# Changing an antibody Fv against ribosomal protein eL33

The target was large ribosomal subunit protein eL33 from Candidatus Parvarchaeota.

Target sequence: MAKIVSYKRGRKTQKMNQAIASIEKVSNREEAGKYIGKRVEIAFSKTSIKGVVVKPHGNRGKVVIRFRRGLPGQAMNREIKLD

Starting Fv, numbered sequentially along each chain: VH: QVQLQESGPGLVKPSETLSLTCTVSGGGSKSGYYYWGWIRQPPGKGLEWIGSIYYGGNTSYNPSLKSRVTISVDTSKNQFSLKMNSMTAADTAVYYCARVELTEDSGDEDGYFYLIEYWGQGTLVTVSS VL: QSALTQPPSVSGAPGQRVAISCTGSSADFEDDYYIHWYQQLPRTAPKLLIYGSKNRPSGVPDRFSGSQSGTSASLVITGLQPEDEADYFCQSWDIFDRTEVFGTGTKVTVL

Computed backbone of the complex, before any changes:
Amino acid sequence: MAKIVSYKRGRKTQKMNQAIASIEKVSNREEAGKYIGKRVEIAFSKTSIKGVVVKPHGNRGKVVIRFRRGLPGQAMNREIKLD
Amino acid sequence: QVQLQESGPGLVKPSETLSLTCTVSGGGSKSGYYYWGWIRQPPGKGLEWIGSIYYGGNTSYNPSLKSRVTISVDTSKNQFSLKMNSMTAADTAVYYCARVELTEDSGDEDGYFYLIEYWGQGTLVTVSS
Amino acid sequence: QSALTQPPSVSGAPGQRVAISCTGSSADFEDDYYIHWYQQLPRTAPKLLIYGSKNRPSGVPDRFSGSQSGTSASLVITGLQPEDEADYFCQSWDIFDRTEVFGTGTKVTVL
Repeated sequence: MAKIVSYKRGRKTQKMNQAIASIEKVSNREEAGKYIGKRVEIAFSKTSIKGVVVKPHGNRGKVVIRFRRGLPGQAMNREIKLD
Repeated sequence: QVQLQESGPGLVKPSETLSLTCTVSGGGSKSGYYYWGWIRQPPGKGLEWIGSIYYGGNTSYNPSLKSRVTISVDTSKNQFSLKMNSMTAADTAVYYCARVELTEDSGDEDGYFYLIEYWGQGTLVTVSS
Repeated sequence: QSALTQPPSVSGAPGQRVAISCTGSSADFEDDYYIHWYQQLPRTAPKLLIYGSKNRPSGVPDRFSGSQSGTSASLVITGLQPEDEADYFCQSWDIFDRTEVFGTGTKVTVL
């Protein structure tokens, strides 16, 4: 079970196709690293958006997820299904 | 720096199972987050991805081969393996093992891609009639 | 997820420019797809030549360049040398669906 905790901008652009997420029972960087490459999906009422965990974020178990498309403005706190 | 070496039989009988092992050596990182993959190339033909396995055990297989392929890793031996069931003459090929990295675009374009960093030397597997 | 299409062969004289196309379906060239190029010398394993559509790894001469536009990617070799005679393969890899596709391959002949 994973959950978006903030949006992340690209370094060059304002694209909202990345997010920082927490993962249930993951609290340190080493454990977060085990999720790199894992596919994810976030569902909305009529669509879903695929993503991939691309790197750890910080030292408290957070990760960066890169999504195929930009996230809608109401993605905060939505559950993310881990594959 | 990093070296990959395929090992296993060069000859397999039709309907039998191919079993190959790739041994990883050299000054690479032990803690890297890599996919380990297998690719094949029939003589005189193109490259075909077989599948990969990530550090945590996740696998991804070519859909056309998925029903007969298993890839596994043995981290204690720095090895990963390919098993392919029900071999036929069409499976005669050079088999390569590979190390795959999930890489961020160096230009900060918000891009990520998988990249085959290192290839093994390749081993010819012939399926004899 | 069909194979990426490349011309079977291209040729040029030493010093000339050759270009190799890599063409896929519109799905293969949507946003966030990247094309990699590999050089395969006779009887050897492929070697990474261009990654992320345009980037050269260390040790690859600057006469090799890559680009992508629309449904097509291109590898260009300028100042063609005899040692460039090889097979060249493009590859796409969709990180979201984990689909791996190689191109059909192009033999470059140096005249």

All structures and effects on binding were computed predictions, and none was measured.

1. The first step combined VH Gly107→Tyr and VL Asp32→Tyr. The glycine had grazed target Lys12, and the aspartate had formed a salt bridge with target Arg66. Our model suggested that the pair made little difference to recognition, so the starting design remained the incumbent. VH Tyr107 still only grazed the lysine, while VL Tyr32 packed against and hydrogen-bonded to target Arg68, perhaps offsetting the lost bridge.

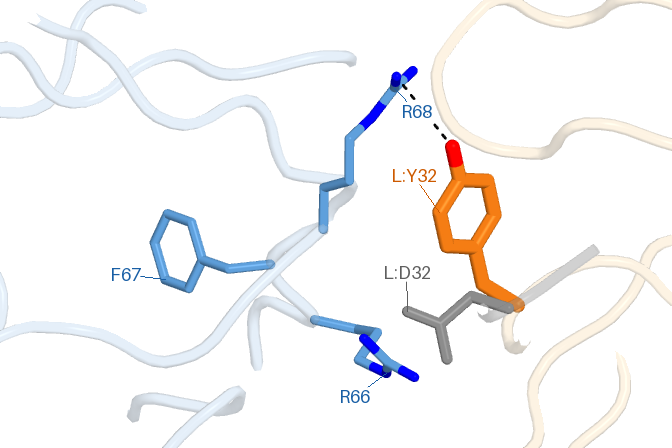
VL Asp32→Tyr, with the old side chain gray, the new one orange, and target Arg66, Phe67 and Arg68 blue. Throughout, dashed lines are the polar contacts of just the one model drawn; the description keeps to bonds found in a majority of the models.

2. Next came VH Asp110→Ser and VL Thr99→Val. The aspartate had touched target Gly10 and hydrogen-bonded to Arg11 and Arg66; the threonine had no steady contact. In predicted binding, this was neither a gain nor a loss. The serine kept the bond to the target Arg11 backbone and VH Asp105 added one to that residue, suggesting that the loop could adjust. The valine made no lasting contact.

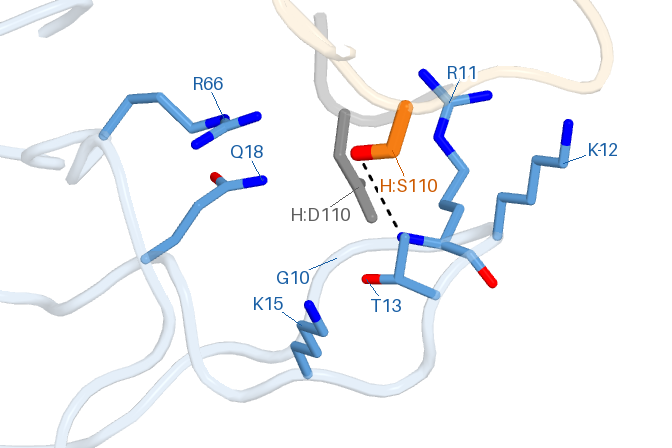
VH Asp110→Ser near target Gly10, Arg11 and Arg66.

3. VH Leu102→Val and VH Tyr112→Asp altered two CDR-H3 residues resting on target Val54, the tyrosine also on Arg66. The computed effect on binding was unfavorable. The pose shifted, and although VH Asp112 formed salt bridges with target Lys8 and Lys55, VH Glu104 lost its own and the valine hardly reached target Val54. New charge pairs apparently could not replace the hydrophobic packing.

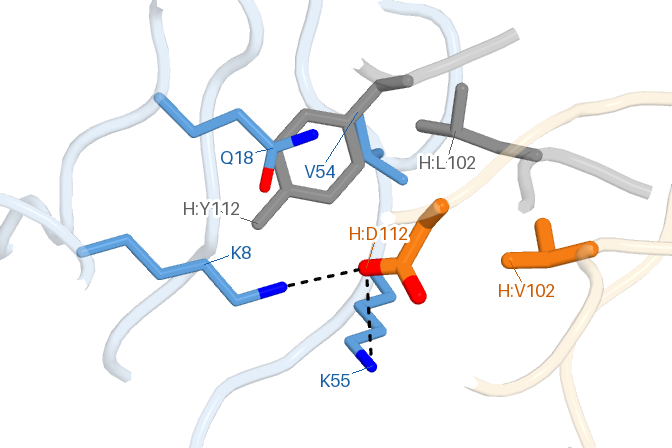
VH Leu102→Val and Tyr112→Asp near target Lys8, Val54 and Lys55, with the old binder overlaid on the new pose.

4. VH Tyr114→Gln was paired with VL Phe96→Ile. The tyrosine had brushed target Gly37 and Val52, while the phenylalanine had covered target Lys50 to Val52 and Arg66 to Arg68. The variant was predicted to bind worse. No reliable pose emerged, so its contacts were unknown. Losing the broad, flat phenylalanine ring was a plausible cause, though neither change was tested alone.

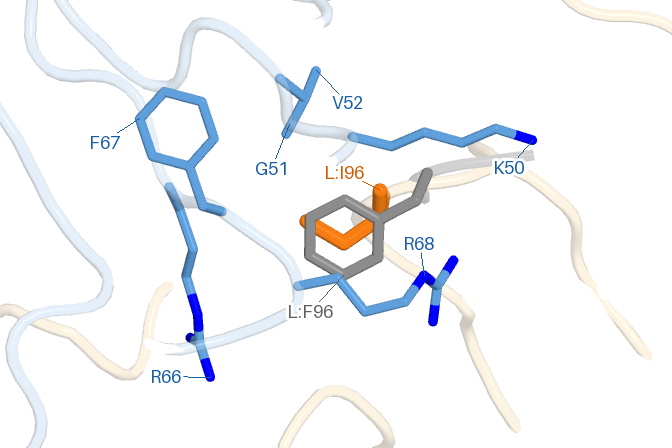
VL Phe96→Ile with target Lys50 to Val52 and Arg66 to Arg68.

5. VL Ile95→Met and VL Arg98→Glu both fell in CDR-L3. The isoleucine had packed against target Val52; the arginine had hydrogen-bonded to the target Gly37 backbone and lain against the like-charged Arg39. Our model suggested essentially unchanged recognition. The methionine also reached target Arg66, but the glutamate sat near target Asp83, possibly exchanging one repulsion for another. The VH Glu104 salt bridge disappeared too.

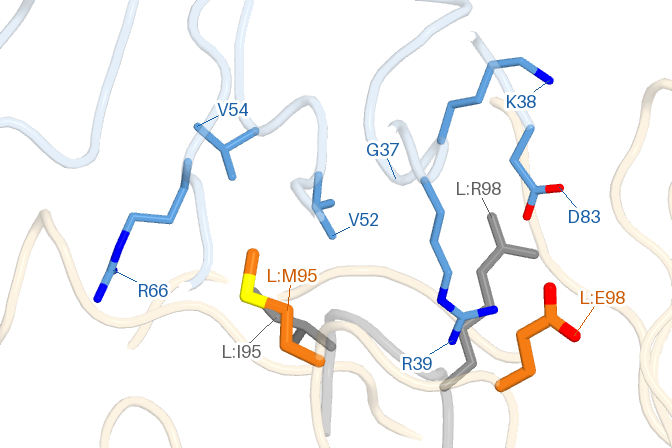
VL Ile95→Met and Arg98→Glu near target Arg39, Val52, Arg66 and Asp83.

6. VH Glu104→Trp and VH Tyr112→Glu replaced the salt-bridge partner of target Lys55 and the ring lying on target Val54 and Arg66. In modelled binding, this was a step backward from the incumbent. The Fv could not be placed with confidence. As in step 3, an acid had replaced that ring, which hinted that its packing mattered.

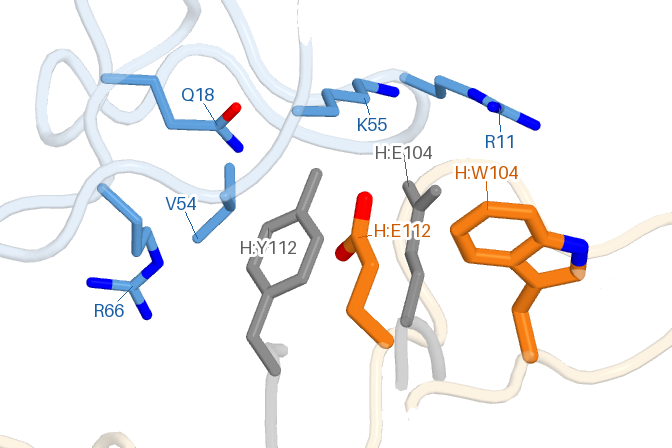
VH Glu104→Trp and Tyr112→Glu, laid onto the earlier pose, near target Val54, Lys55 and Arg66.

7. VH Glu104→Val and VH Tyr114→Asn revisited the glutamate paired with target Lys55 and the tyrosine skimming target Gly37 and Val52. The predicted effect on binding was unfavorable. Neither new residue held a contact, the pose moved, and VH Tyr35 lost its hydrogen bond to target Gly37. The missing salt bridge may have contributed, although step 5 had shed it without net cost.

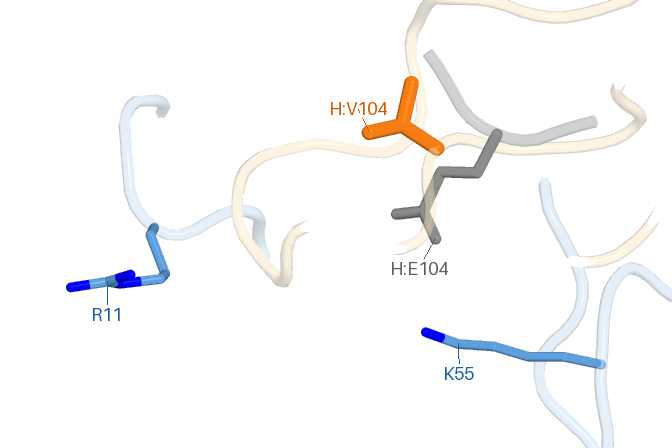
VH Glu104→Val with target Arg11 and Lys55.

8. VH Ser106→Arg changed a residue with no stable contact, and VL Tyr33→Phe changed one hydrogen-bonded to target Arg68. This variant was expected to bind about as well as the incumbent. Neither replacement engaged the target steadily, so that hydrogen bond seemed dispensable.

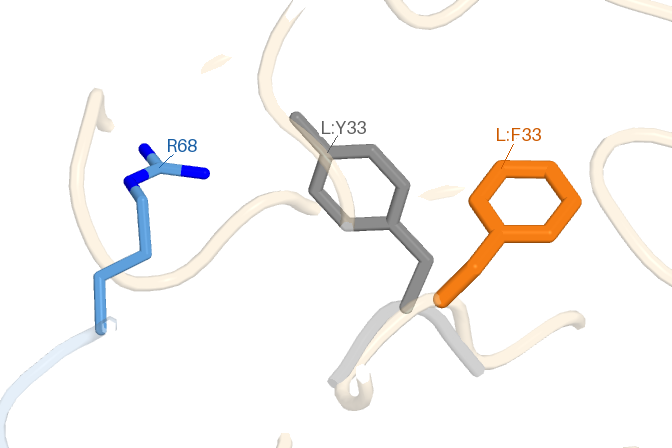
VL Tyr33→Phe with target Arg68.

9. VH Tyr33→Phe came with VH Glu109→Pro. The tyrosine had rested on target Gly33 and Ile36, and the glutamate had formed a salt bridge with target Lys12. Our model suggested little effect on recognition. The phenylalanine kept the same packing, apparently without needing a hydroxyl. The proline merely grazed target Gln18, implying that the lost bridge had added little.

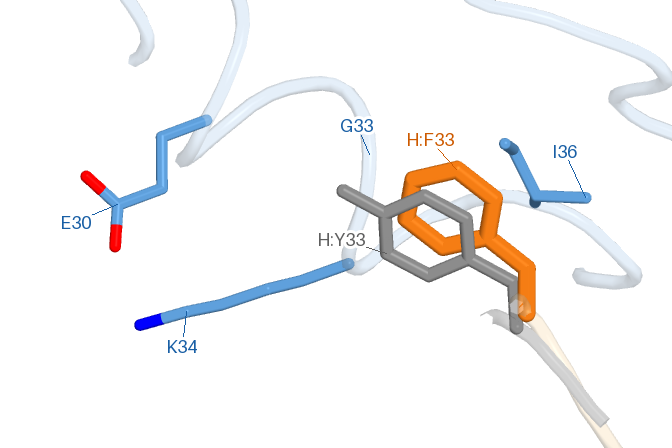
VH Tyr33→Phe near target Gly33, Lys34 and Ile36.

10. VH Tyr112→Val and VL Phe96→Leu made two aromatic residues aliphatic. Both had touched target Arg66, with the tyrosine also on Val54 and the phenylalanine spanning the patch around Gly51 and Phe67. For predicted binding, this was a setback. No dependable pose was found, but greasy side chains alone seemed unable to stand in for both rings.

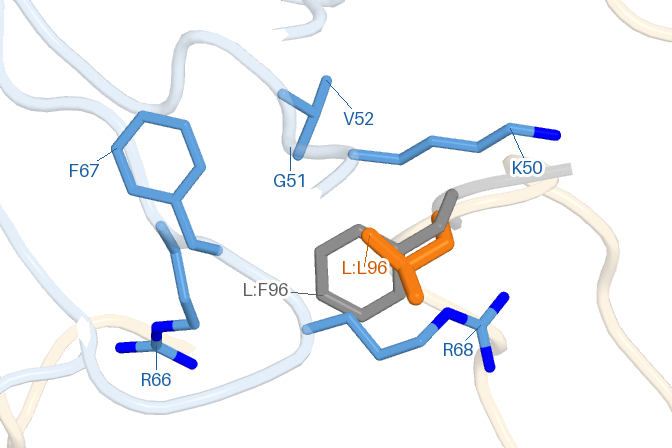
VL Phe96→Leu with target Lys50 to Val52 and Arg66 to Arg68.

11. VH Gly32→Phe and VH Tyr114→Ser changed a CDR-H1 glycine with no steady contact and the tyrosine that brushed target Gly37 and Val52. The computed effect on binding was favorable, and both changes passed into the new incumbent. VH Phe32 packed against target Arg29, Gly33, Ile36 and Pro56, while the serine held no contact. VH Tyr33 gained target Lys55, VH Tyr54 met target Gly37, and VH Tyr112 hydrogen-bonded to target Gln18, though a few older contacts lapsed. The added ring plausibly buried more surface, but the smaller serine may also have helped the loops settle.

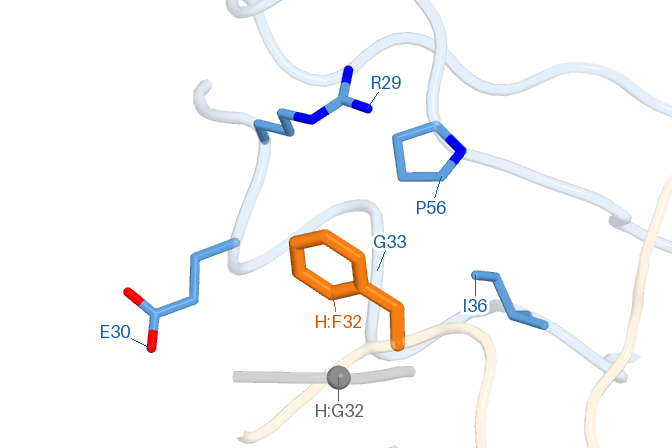
VH Gly32→Phe near target Arg29, Gly33, Ile36 and Pro56, with the old binder overlaid on the new pose.

12. On that background came VH Gly28→Thr and VH Asp110→Asn. The glycine had no regular partner, and the aspartate now lay against target Lys12. The variant was predicted to bind worse. The threonine stayed unengaged, while the asparagine hydrogen-bonded to target Asn17, Gln18 and Arg66. These added contacts did not explain the decline.

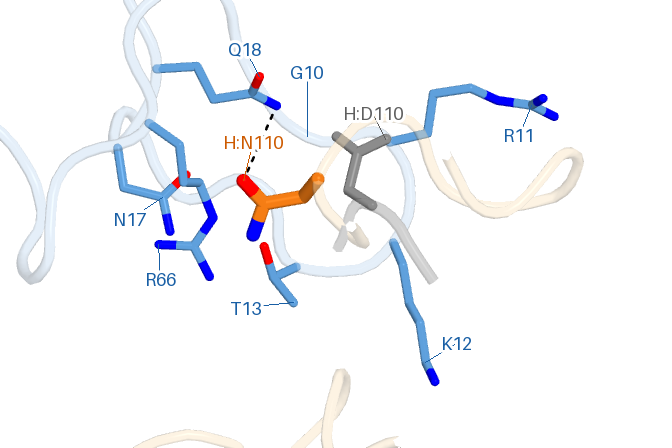
VH Asp110→Asn near target Lys12, Asn17, Gln18 and Arg66.

13. VH Phe32→Leu and VH Tyr54→Asn replaced the ring stretching from target Arg29 to Pro56 and the ring over target Gly37. Our model suggested that the pair hindered recognition. The leucine kept target Gly33, Ile36 and Pro56 but missed Arg29, and the asparagine hydrogen-bonded to the target Ile36 backbone. Hydrogen bonds from VH Tyr112 and VL Arg98 were lost. Smaller side chains probably covered this glycine-containing surface less well.

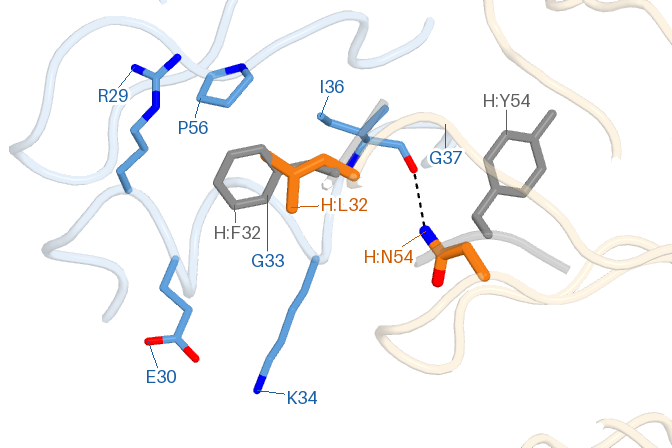
VH Phe32→Leu and Tyr54→Asn near target Arg29, Gly33, Ile36, Gly37 and Pro56.

14. VH Tyr54→Trp was joined by VL Phe96→Gln. The tyrosine had covered target Gly37, and the phenylalanine target Gly51, Arg66, Phe67 and Arg68. In predicted binding, this was a large step backward. The tryptophan touched target Ile36 and Gly37; the glutamine bonded to the target Arg66 backbone but packed only against Arg68. Lost aromatic packing at VL 96 would fit steps 4 and 10, though the bulkier tryptophan could have shared the blame.

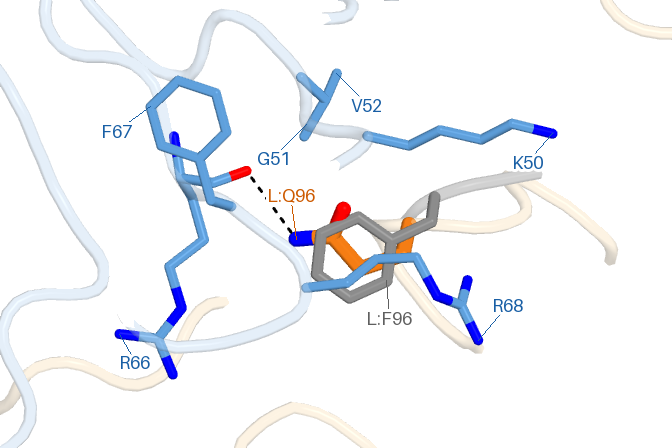
VL Phe96→Gln near target Gly51, Arg66, Phe67 and Arg68.

15. VH Phe32→Lys put a charge where the ring had met target Arg29, Gly33, Ile36 and Pro56, and VL Asp32→Glu lengthened the acid paired with target Arg66. The modelled effect on binding was strongly unfavorable. The glutamate preserved its salt bridge, whereas the lysine found no steady contact. A positive side chain likely suited neither the nonpolar patch nor the arginine at its edge.

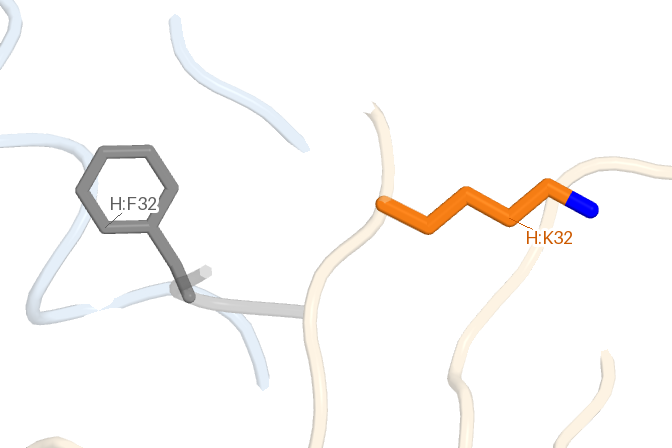
VH Phe32→Lys, with the old binder overlaid on the new pose.

16. VH Gly56→Ser and VL Asp32→Ser changed a glycine just touching target Lys34 and the aspartate bridged to target Arg66. The variant was predicted to bind far worse. VH Ser56 packed against the lysine, and VL Ser32 scarcely reached the arginine. The contacts did not explain so large a drop, since step 1 had tolerated losing that bridge. Possibly CDR-H2 needed the backbone freedom of glycine.

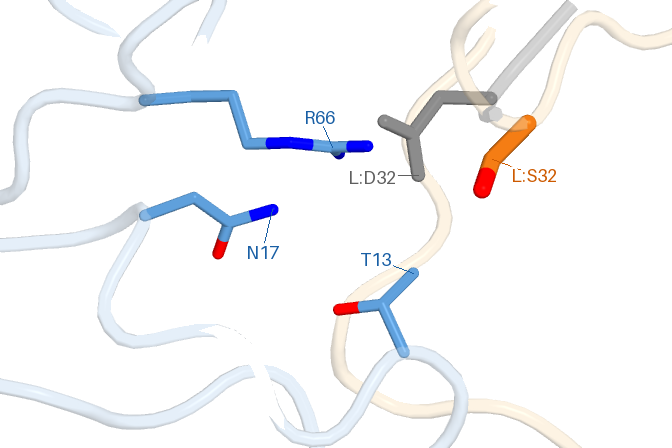
VL Asp32→Ser with target Thr13, Asn17 and Arg66.

17. VL Asp32→Asn and VL Ile95→Leu altered the same aspartate and an isoleucine lying against target Val52 and Arg66. Our model suggested enhanced recognition, and both changes were kept. The asparagine only grazed target Arg66, and the leucine retained the isoleucine's partners. Elsewhere, VH Glu109 and Asp110 gained hydrogen bonds to target Gln18 and Asn17, respectively. The benefit may have come from a better-seated CDR-H3, and neither change could be credited alone.

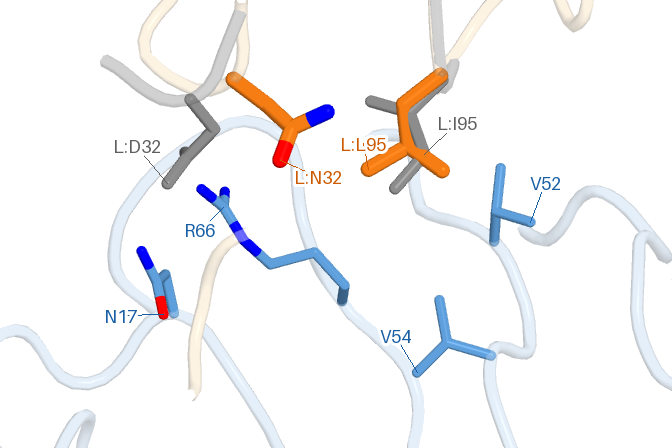
VL Asp32→Asn and Ile95→Leu near target Asn17, Val52, Val54 and Arg66.

That variant was the best design overall, carrying VH Gly32→Phe, VH Tyr114→Ser, VL Asp32→Asn and VL Ile95→Leu. It was predicted to bind far better than the start, with a confidently modelled interface.

Final Fv: VH: QVQLQESGPGLVKPSETLSLTCTVSGGGSKSFYYYWGWIRQPPGKGLEWIGSIYYGGNTSYNPSLKSRVTISVDTSKNQFSLKMNSMTAADTAVYYCARVELTEDSGDEDGYFSLIEYWGQGTLVTVSS VL: QSALTQPPSVSGAPGQRVAISCTGSSADFEDNYYIHWYQQLPRTAPKLLIYGSKNRPSGVPDRFSGSQSGTSASLVITGLQPEDEADYFCQSWDLFDRTEVFGTGTKVTVL

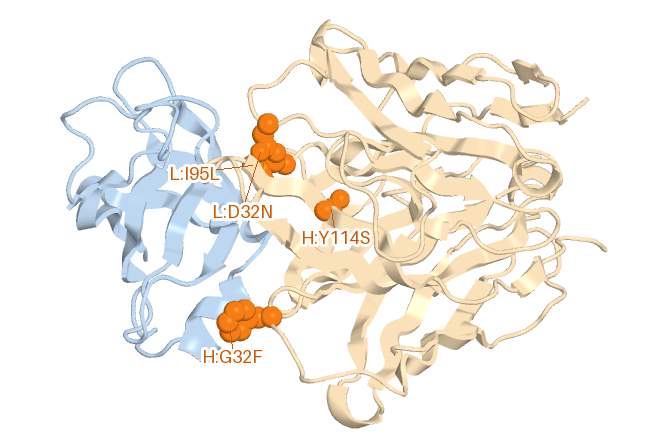
The whole final complex, with the target pale blue, the binder pale orange and the side chains that differ from the start as orange spheres.

The predictions favored aromatic rings spread over the target's small residues and long basic side chains. VH Phe32 covered target Arg29, Gly33, Ile36 and Pro56, with VH Tyr33, Tyr54 and Tyr55 on the surrounding surface. VH Tyr112 and the aliphatic VH Leu102 shared target Val54. VL Phe96 lay across target Gly51 and Arg66 to Arg68, beside VL Leu95 on target Val52.

Around this packing, the favored design met the target's positive charges with acids: VH Glu104 with target Lys55, VH Glu109 with target Arg11, VL Glu30 with target Arg68, and VL Asp31 with target Lys15 and Arg66. VH Asp110 supplied hydrogen bonds, while a neutral asparagine served at VL 32 and a small serine at VH 114.

Because changes came in pairs, lessons about single positions remained inferences. Still, every variant that removed the ring at VH 32, VH 112 or VL 96 was predicted to bind worse, and VH Gly56 looked safer left alone. Above all, the predictions argued against trading broad aromatic packing for extra salt bridges or hydrogen bonds.